# A nanobody against chorismate mutase, mutation by mutation

The binder covers one face of a helix in a chorismate mutase from the Terrabacteria group, along with nearby loop and strand residues. This surface mixes small and hydrophobic side chains with charged ones.

Target sequence: MRGATVVDERGVEAATLELLSAVVARNGCALEDLAAAIFTVPDDLPDANPAAAARAHGWDLVPLLLVQEHGGATAIARCLRVLVLWNTTRTQAEIRHTYLGPAAGLRPDLAGGTS

Starting nanobody (VHH): QVQLVESGGGLVQAGGSLRLSCAASGFSSNIIAVHWYRQAPGKEREWVAAIIFLIGFTHYADSVKGRFTISRDNAKNTVYLQMNSLKPEDTAVYYCNVRRLLPDGDLGDYWGQGTQVTVSA

Predicted starting complex, target first:
């Protein structure tokens, strides 16, 4: 499962938890079935720790990794990303990826294909 | 049909209290998050508070922390913003924003029309 959001004035913790809640809700997954989650943060979020936010709010048994994105980051400023590895019988086509509207709102030129 | 109706705004003296309501009609129980924003005349819209439904997480802007409380009533599909110790700088139009899961599994993003809060000295 893939997800992305933008860290605005709400901060990293609220942005992370909203994104994770949306990923879980869209796919109907139980946290006990999550094998791992990998967060990425860009250069313009150097102090962000979305993994700590997830751990503090019920993801404490999910293996979590935080990765700094390499320079030449995404076209979207302050974009927080997650890859969630899920133990599931669903095919790749049945997986729902989550891109929250704040990210689209900050880059209207990139949001043109979202519904 | 989905509608958001903010209510509970008005005129209050500094140090007073108000409770705003964001009532959702036509919504199922699939709310992901509710945010409150405010906008004073000639200023940018600013974020005030959030509630994330799945985990009951609440978070507040530093300017309102300790004075404002966001809460929900799931039976009524309503979110409240209790505003205590109001200051003249809290004068603004207050908006609720709702993110929910649609029946097709996509995400919906809805805004209310706003409610005026005026705090006099």
């Amino acid at each position: 499962m893939r997800g992305a959001t933008v860290v605005d004035e709400r901060g990293v913790e609220a942005a992370t938890l909203e994104l994770l809640s949306a990923v879980v809700a869209r796919n109907g997954c139980a946290l006990e079935d999550l094998a791992a989650a990998i967060f990425t943060v860009p250069d313009d979020l150097p102090d962000a720790n979305p993994a700590a936010a997830a751990r503090a709010h019920g993801w404490d048994l999910v293996p979590l990794l935080l990765v700094q994105e390499h320079g030449g980051a995404t076209a979207i400023a302050r974009c927080l990303r997650v890859l969630v590895l899920w133990n599931t019988t669903r095919t790749q086509a049945e997986i729902r990826h989550t891109y929250l509207g704040p990210a689209a709102g900050l880059r209207p030129d990139l949001a043109g294909g979202t519904s | 049909q989905v509608q958001l109706v903010e209510s509970g705004g008005g005129l209050v003296q500094a140090g007073g209290s108000l409770r705003l309501s964001c009532a959702a009609s036509g919504f199922s129980s699939n709310i992901i998050a509710v945010h409150w924003y405010r906008q004073a005349p000639g200023k940018e819209r600013e974020w005030v508070a959030a509630i994330i439904f799945l985990i009951g997480f609440t978070h507040y802007a530093d300017s309102v922390k300790g004075r404002f409380t966001i809460s929900r009533d799931n039976a009524k599909n309503t979110v409240y913003l209790q505003m205590n110790s109001l200051k003249p700088e809290d004068t603004a139009v207050y908006y609720c924003n709702v993110r929910r899961l649609l029946p097709d599994g996509d995400l919906g993003d809805y805004w209310g029309q706003g409610t005026q809060v005026t705090v006099s000295a």

Residues are numbered sequentially along each chain, not by an antibody scheme. All structures here are models, and every binding outcome is a prediction drawn from them rather than a measurement. Each candidate carries mutations in the binder and is compared with the incumbent, the best design up to that point.

## The helix face and CDR2

With p.Arg99Leu, predicted affinity rises. The CDR3 arginine forms a salt bridge with target Glu18, whereas leucine packs against both Glu18 and target Leu100. Binder Ile52 loses contact with target Ala14. Hydrophobic packing may be worth more here than an ion pair that must shed water to form. This candidate becomes the incumbent.

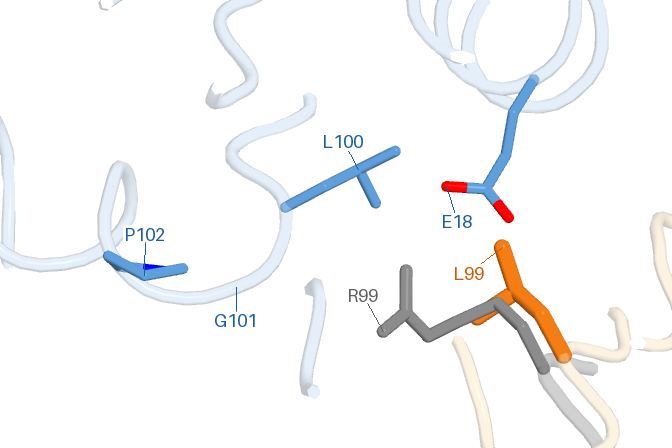
p.Arg99Leu beside target Glu18 and Leu100, with the old side chain gray, the new one orange and target residues blue. Throughout, dashed lines are the polar contacts of just the one model drawn; the text counts only contacts that most of the models share.

Predicted binding is stronger with p.Ile55Val, which is carried forward. In CDR2, isoleucine touches target Leu17 and His57, while valine here touches only Leu17. Binder Leu54 gains contact with target Ser21, and binder Glu46 no longer sits near the like-charged target Glu9. The shorter side chain may let the binder settle more comfortably.

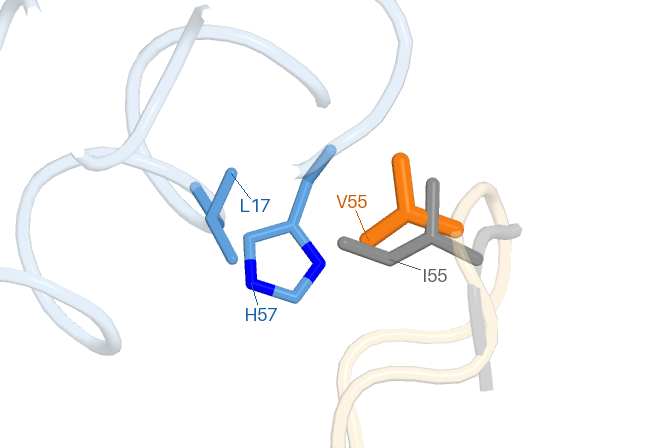
p.Ile55Val with target Leu17 and His57.

For p.Phe57Arg/p.His59Gly/p.Asp104Tyr/p.Asp106Ala, predicted affinity falls steeply. In the incumbent, binder Phe57 covers target Glu13, Ala14, Leu17 and His57, and binder His59 hydrogen-bonds to the backbone of target Arg10. Binder Asp104 makes a backbone hydrogen bond with target Arg96, while binder Asp106 pairs with target Arg26 and Arg96. The candidate cannot be placed reliably on the target, and no single mutation can be blamed.

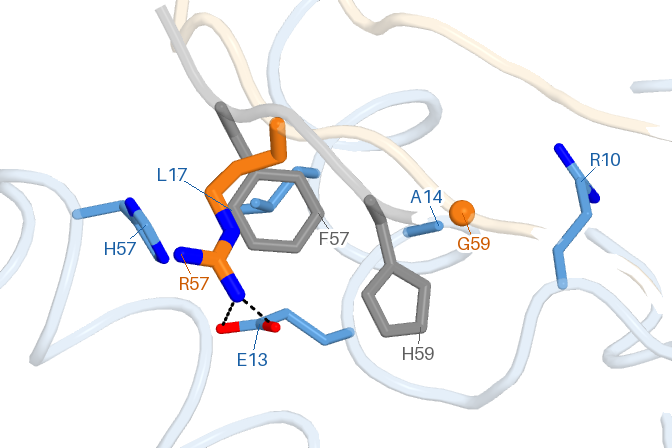
p.Phe57Arg/p.His59Gly with target Arg10, Glu13, Ala14, Leu17 and His57.

## The CDR3 tip and CDR1

Computed binding holds about level with p.Gly105Leu, so the incumbent stays. Leucine preserves this CDR3 position's backbone hydrogen bond to target Arg26 and adds packing against target Arg96, to little apparent effect.

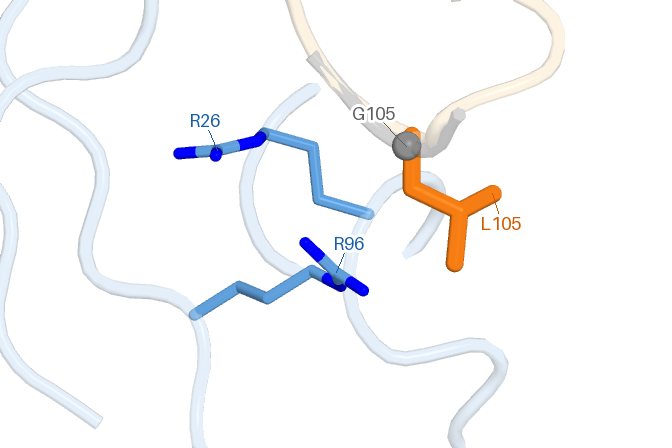
p.Gly105Leu with target Arg26 and Arg96.

Predicted affinity is far lower for p.Ile32Glu/p.Ala33Arg/p.Leu54Asn/p.Asp106His. The binder adopts a different pose, giving up the packing of its Ile32, Ala33 and Leu54 on the helix and the salt bridges of its Asp106. The new Arg33 pairs with target Asp8 but lies near the like-charged target Arg10. Binder Asn54 hydrogen-bonds to the backbone of target Tyr99, Gly101 and Ala111, binder Glu32 only grazes that glycine, and binder His106 finds no stable partner. These polar contacts seem a poor exchange.

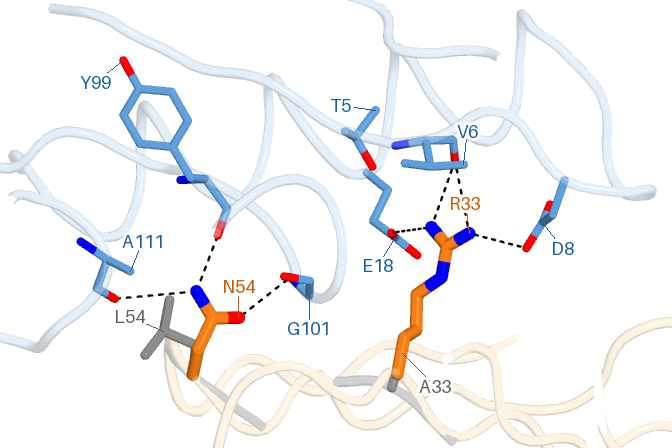
p.Ala33Arg/p.Leu54Asn near target Asp8, Glu18, Tyr99, Gly101 and Ala111, with the old binder superposed on the new pose.

With p.Ser28Thr, predicted affinity is essentially unchanged, and the mutation is set aside. Neither side chain at this CDR1 position makes lasting contact with the target.

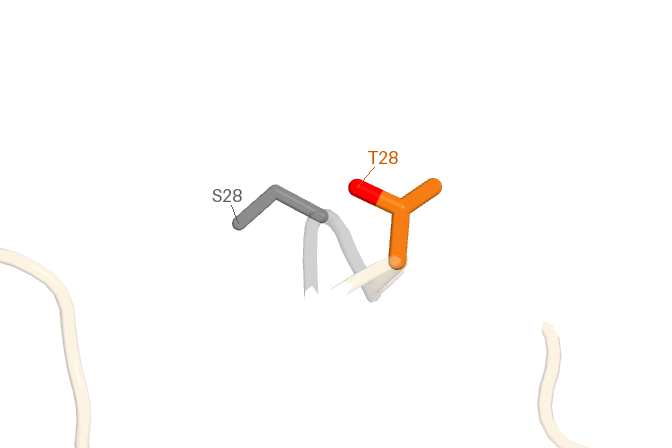
p.Ser28Thr, with no target residue near enough to draw.

For p.Ser28Thr/p.Ala33Ser/p.Arg100Val/p.Gly105Leu, computed binding goes up, and all four mutations enter the incumbent. Binder Ser33 keeps alanine's packing on target Glu18 and adds a hydrogen bond to it. Binder Leu105 again rests on target Arg96, while binder positions 28 and 100 have no lasting target contact before or after. Binder His59 loses its hydrogen bond to the backbone of target Arg10. Because the mutations at 28 and 105 make little difference alone, the serine's hydrogen bond is a plausible contributor, but its effect cannot be separated from that of p.Arg100Val or the combination.

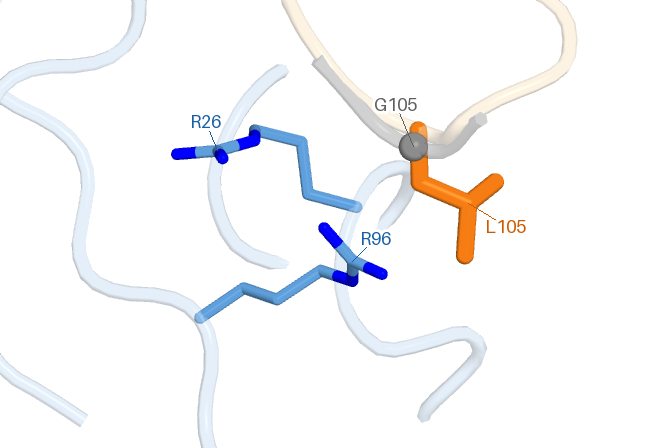
p.Gly105Leu with target Arg26 and Arg96.

The mutation p.Leu105Trp leaves predicted affinity about the same and is not retained. Tryptophan keeps the backbone hydrogen bond and extends the packing from target Arg96 to target Arg26, yet the larger surface brings no clear benefit.

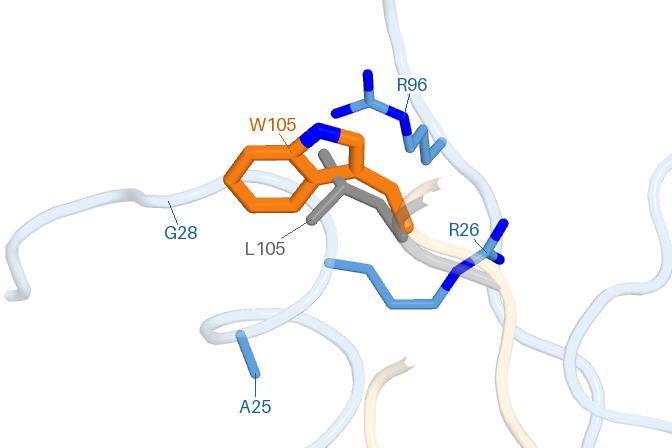
p.Leu105Trp with target Ala25, Arg26 and Arg96.

Predicted binding also scarcely moves with p.Leu105Phe, so leucine remains. Phenylalanine reproduces its contacts with target Arg26 and Arg96. The backbone hydrogen bond, shared by every residue modelled here so far, may matter more than the side chain.

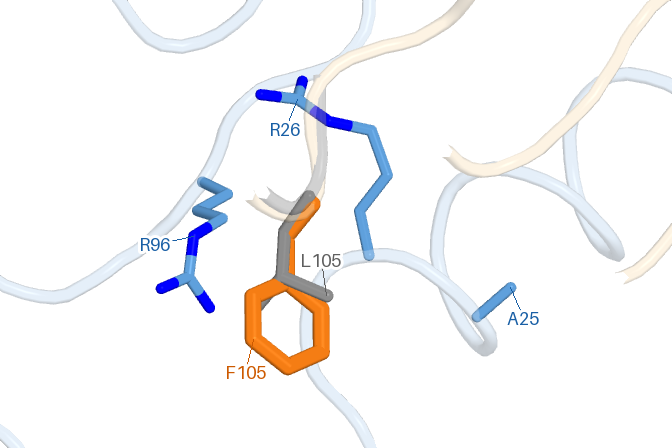
p.Leu105Phe with target Ala25, Arg26 and Arg96.

With p.Ser33Asp, predicted affinity decreases. Aspartate still lies against target Glu18 but replaces the hydrogen bond with a close approach of two negative charges. The pose shifts, and binder Leu99 loses target Leu100. Repulsion is the likely cause.

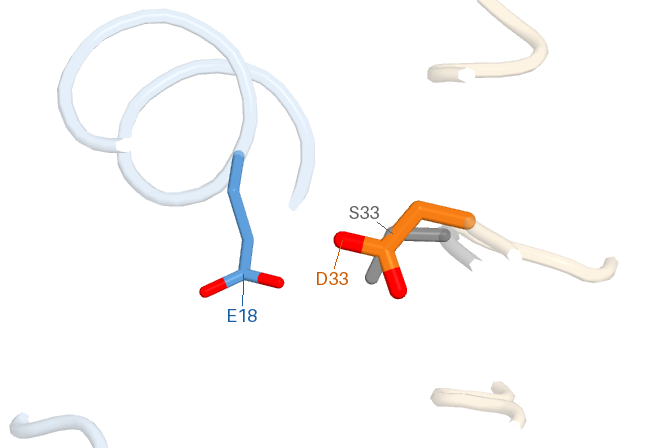
p.Ser33Asp with target Glu18.

## CDR2 and CDR3 along the helix

Predicted binding is weaker for p.Phe57His. The binder's new histidine still packs on target Leu17 and His57, and hydrogen-bonds to the latter, but lacks phenylalanine's contacts with target Glu13 and Ala14. Binder His59 picks those up, while binder Val55 loses target Leu17. A smaller, more polar ring probably covers this patch less well.

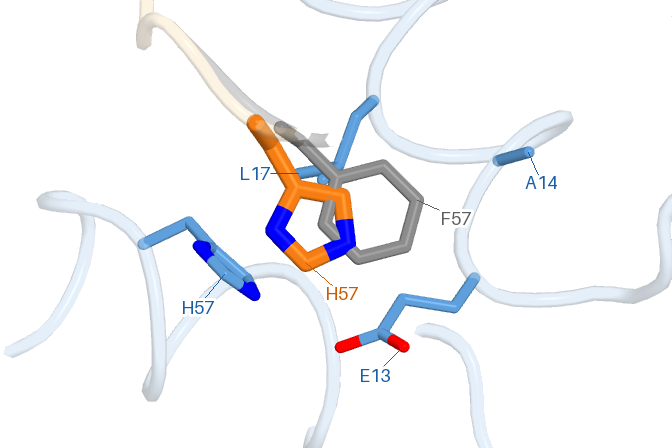
p.Phe57His with target Glu13, Ala14, Leu17 and His57.

Computed binding goes down with p.Leu101Gln. The CDR3 leucine packs on target Ala25 and Arg26. Glutamine stays against Ala25 and hydrogen-bonds to its backbone but loses Arg26, suggesting that nonpolar coverage is the more valuable contribution.

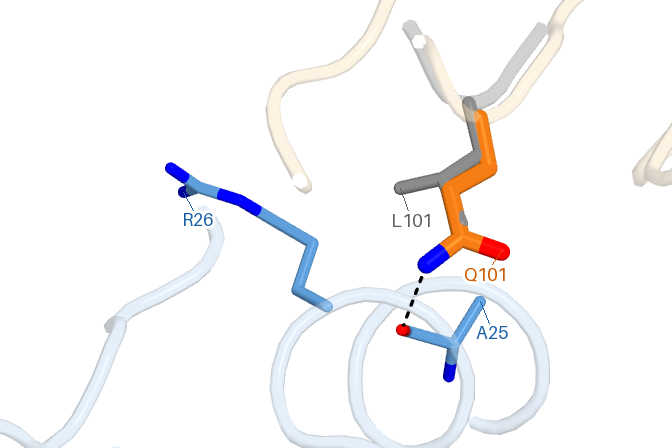
p.Leu101Gln with target Ala25 and Arg26.

For p.Leu54Tyr/p.Phe57Tyr/p.Asp104Asn/p.Leu107Gly, predicted affinity falls sharply. Binder Tyr54 stays on target Ser21, and binder Tyr57 gains a hydrogen bond to target Glu13 but loses target His57. In CDR3, Asn104 lacks the backbone hydrogen bond to target Arg96, and Gly107 gives up target Arg26 and merely brushes target Gly112. The pose shifts and binder Val55 leaves target Leu17. Any of these losses could contribute.

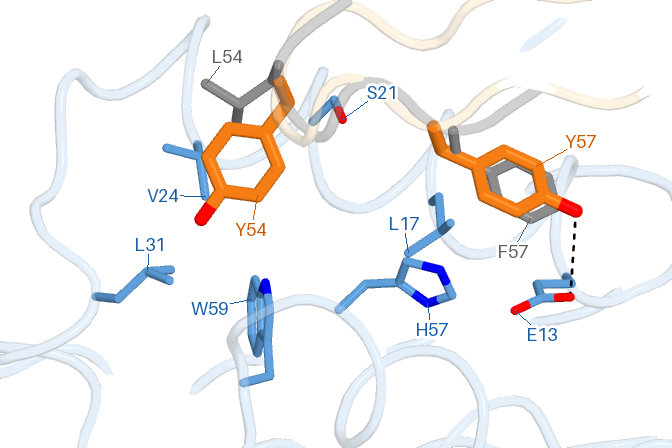
p.Leu54Tyr/p.Phe57Tyr with target Glu13, Leu17, Ser21 and His57.

Predicted affinity is much lower with p.Ile52Asp. The CDR2 isoleucine packs on target Leu17 and Glu18, whereas aspartate only hydrogen-bonds to target Ser21. Binder Leu54 and His59 gain target Val24 and Ala14, respectively, but binder Val55 and Leu99 lose target Leu17 and Leu100. A polar group probably disrupts the central packing, and its charge may also be unwelcome near Glu18.

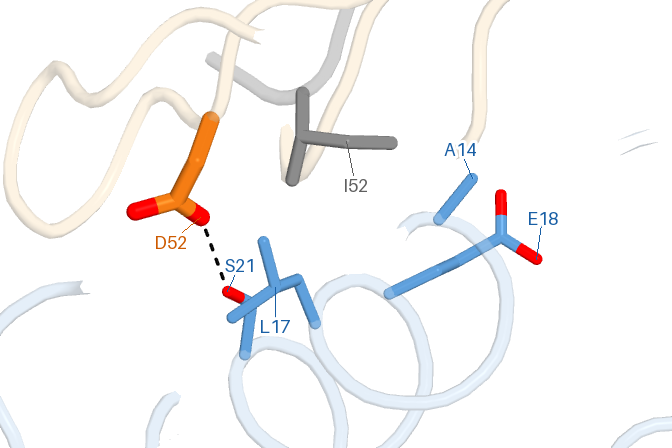
p.Ile52Asp with target Ala14, Leu17, Glu18 and Ser21.

With p.Leu107Asn, predicted binding is weaker. Both side chains at this CDR3 position pack on target Arg26, so the contacts do not explain the difference. Leucine may better suit the arginine's nonpolar stem.

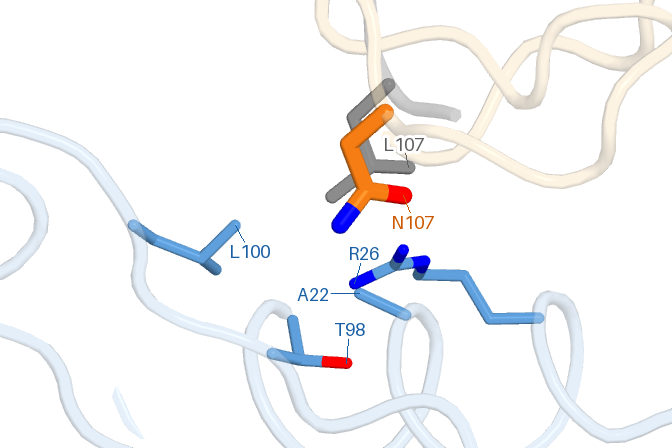
p.Leu107Asn with target Ala22, Arg26, Thr98 and Leu100.

Computed binding goes down heavily for p.Ile52Phe/p.Leu99Ala/p.Leu105Phe/p.Leu107His. The original residues pack on target Leu17, Glu18, Arg26, Arg96 and Leu100, but the candidate yields no trustworthy pose. Since p.Leu105Phe is tolerated alone, suspicion falls on the other three, which enlarge, shrink or polarize hydrophobic contact residues.

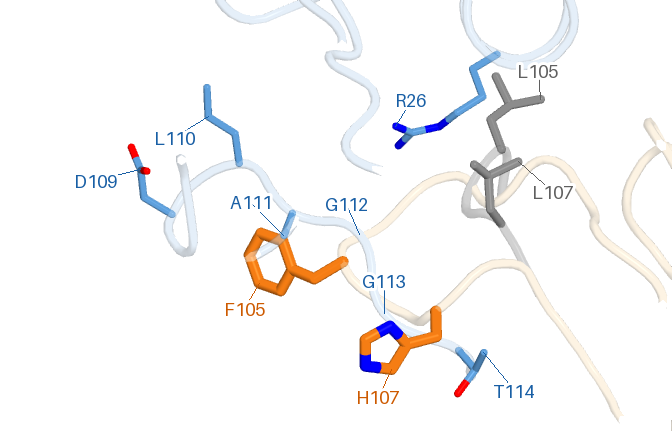
p.Leu105Phe/p.Leu107His near target Arg26 and residues Asp109 to Thr114, with the candidate superposed on the incumbent's pose.

Predicted affinity decreases greatly with p.Ile52Leu/p.Leu54Tyr/p.Leu107Arg/p.Asp109Phe. The first three replace residues resting on target Leu17, Glu18, Ser21 and Arg26, while binder Asp109 only skims target Thr114. The model leaves the binder's placement uncertain. An arginine beside target Arg26 could be repelled, but this combination does not isolate that effect.

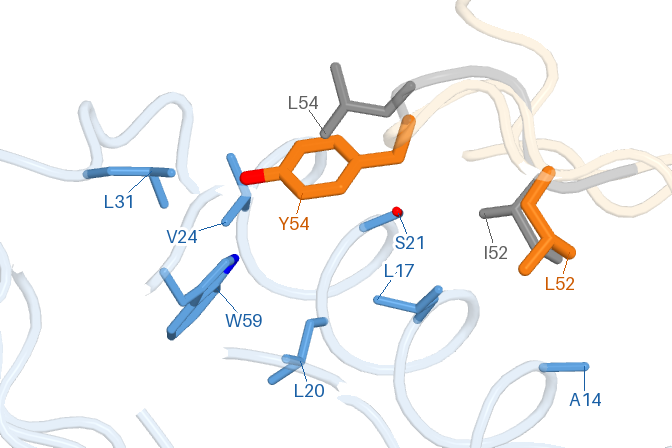
p.Ile52Leu/p.Leu54Tyr near target Ala14, Leu17, Ser21 and Val24, with the candidate superposed on the incumbent's pose.

For p.Ile52Gln, predicted binding is far weaker. Glutamine retains packing on target Leu17 and Glu18 and adds hydrogen bonds to the backbone of target Ala14 and Glu18. As with aspartate, however, binder Val55 and Leu99 lose target Leu17 and Leu100. Because glutamine is neutral, polarity or shape, rather than charge alone, is the likelier problem.

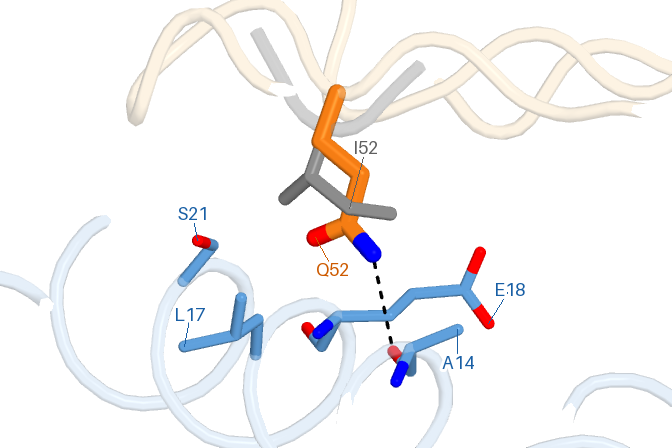
p.Ile52Gln with target Ala14, Leu17, Glu18 and Ser21.

## The whole interface

The best design carries p.Ser28Thr/p.Ala33Ser/p.Ile55Val/p.Arg99Leu/p.Arg100Val/p.Gly105Leu. Its predicted affinity is far higher than that of the starting nanobody, and its interface is modelled with confidence.

Final sequence: QVQLVESGGGLVQAGGSLRLSCAASGFTSNIISVHWYRQAPGKEREWVAAIIFLVGFTHYADSVKGRFTISRDNAKNTVYLQMNSLKPEDTAVYYCNVLVLLPDLDLGDYWGQGTQVTVSA

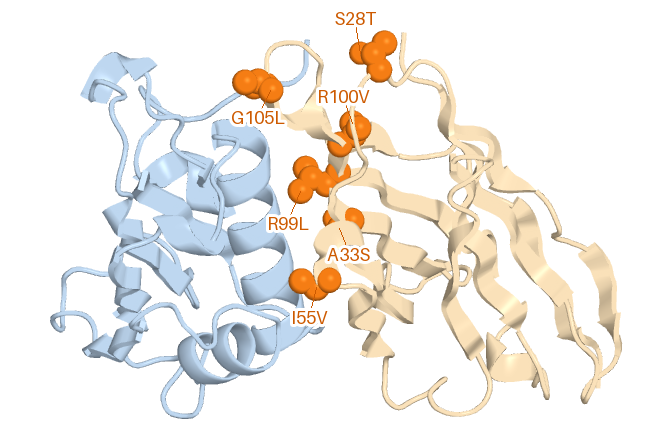
The final complex, with the target pale blue, the binder pale orange and side chains that differ from the start as orange spheres.

The predictions favor hydrophobic coverage of the target helix. Binder Ile52 on target Leu17 and Glu18 is the most sensitive position tested alone, flanked by a compact Val55 and an aromatic Phe57. Leucine is preferred at binder position 99, against target Glu18 and Leu100, and at 101 and 107, against target Arg26. Binder Ile32 and Leu54 extend the packing over target Ser21.

Polar contacts accompany this core in the best model: binder Ser33 and His35 hydrogen-bond to target Glu18, binder Asp106 pairs with target Arg26, and binder positions 104 and 105 make backbone hydrogen bonds with target Arg96 and Arg26. The side chains at binder positions 28 and 105 appear tolerant of the changes tried.

The predictions disfavor a negative charge beside target Glu18, polar replacements at binder positions 52, 57, 101 and 107, even when they add a hydrogen bond, and combinations that remove several established contacts at once.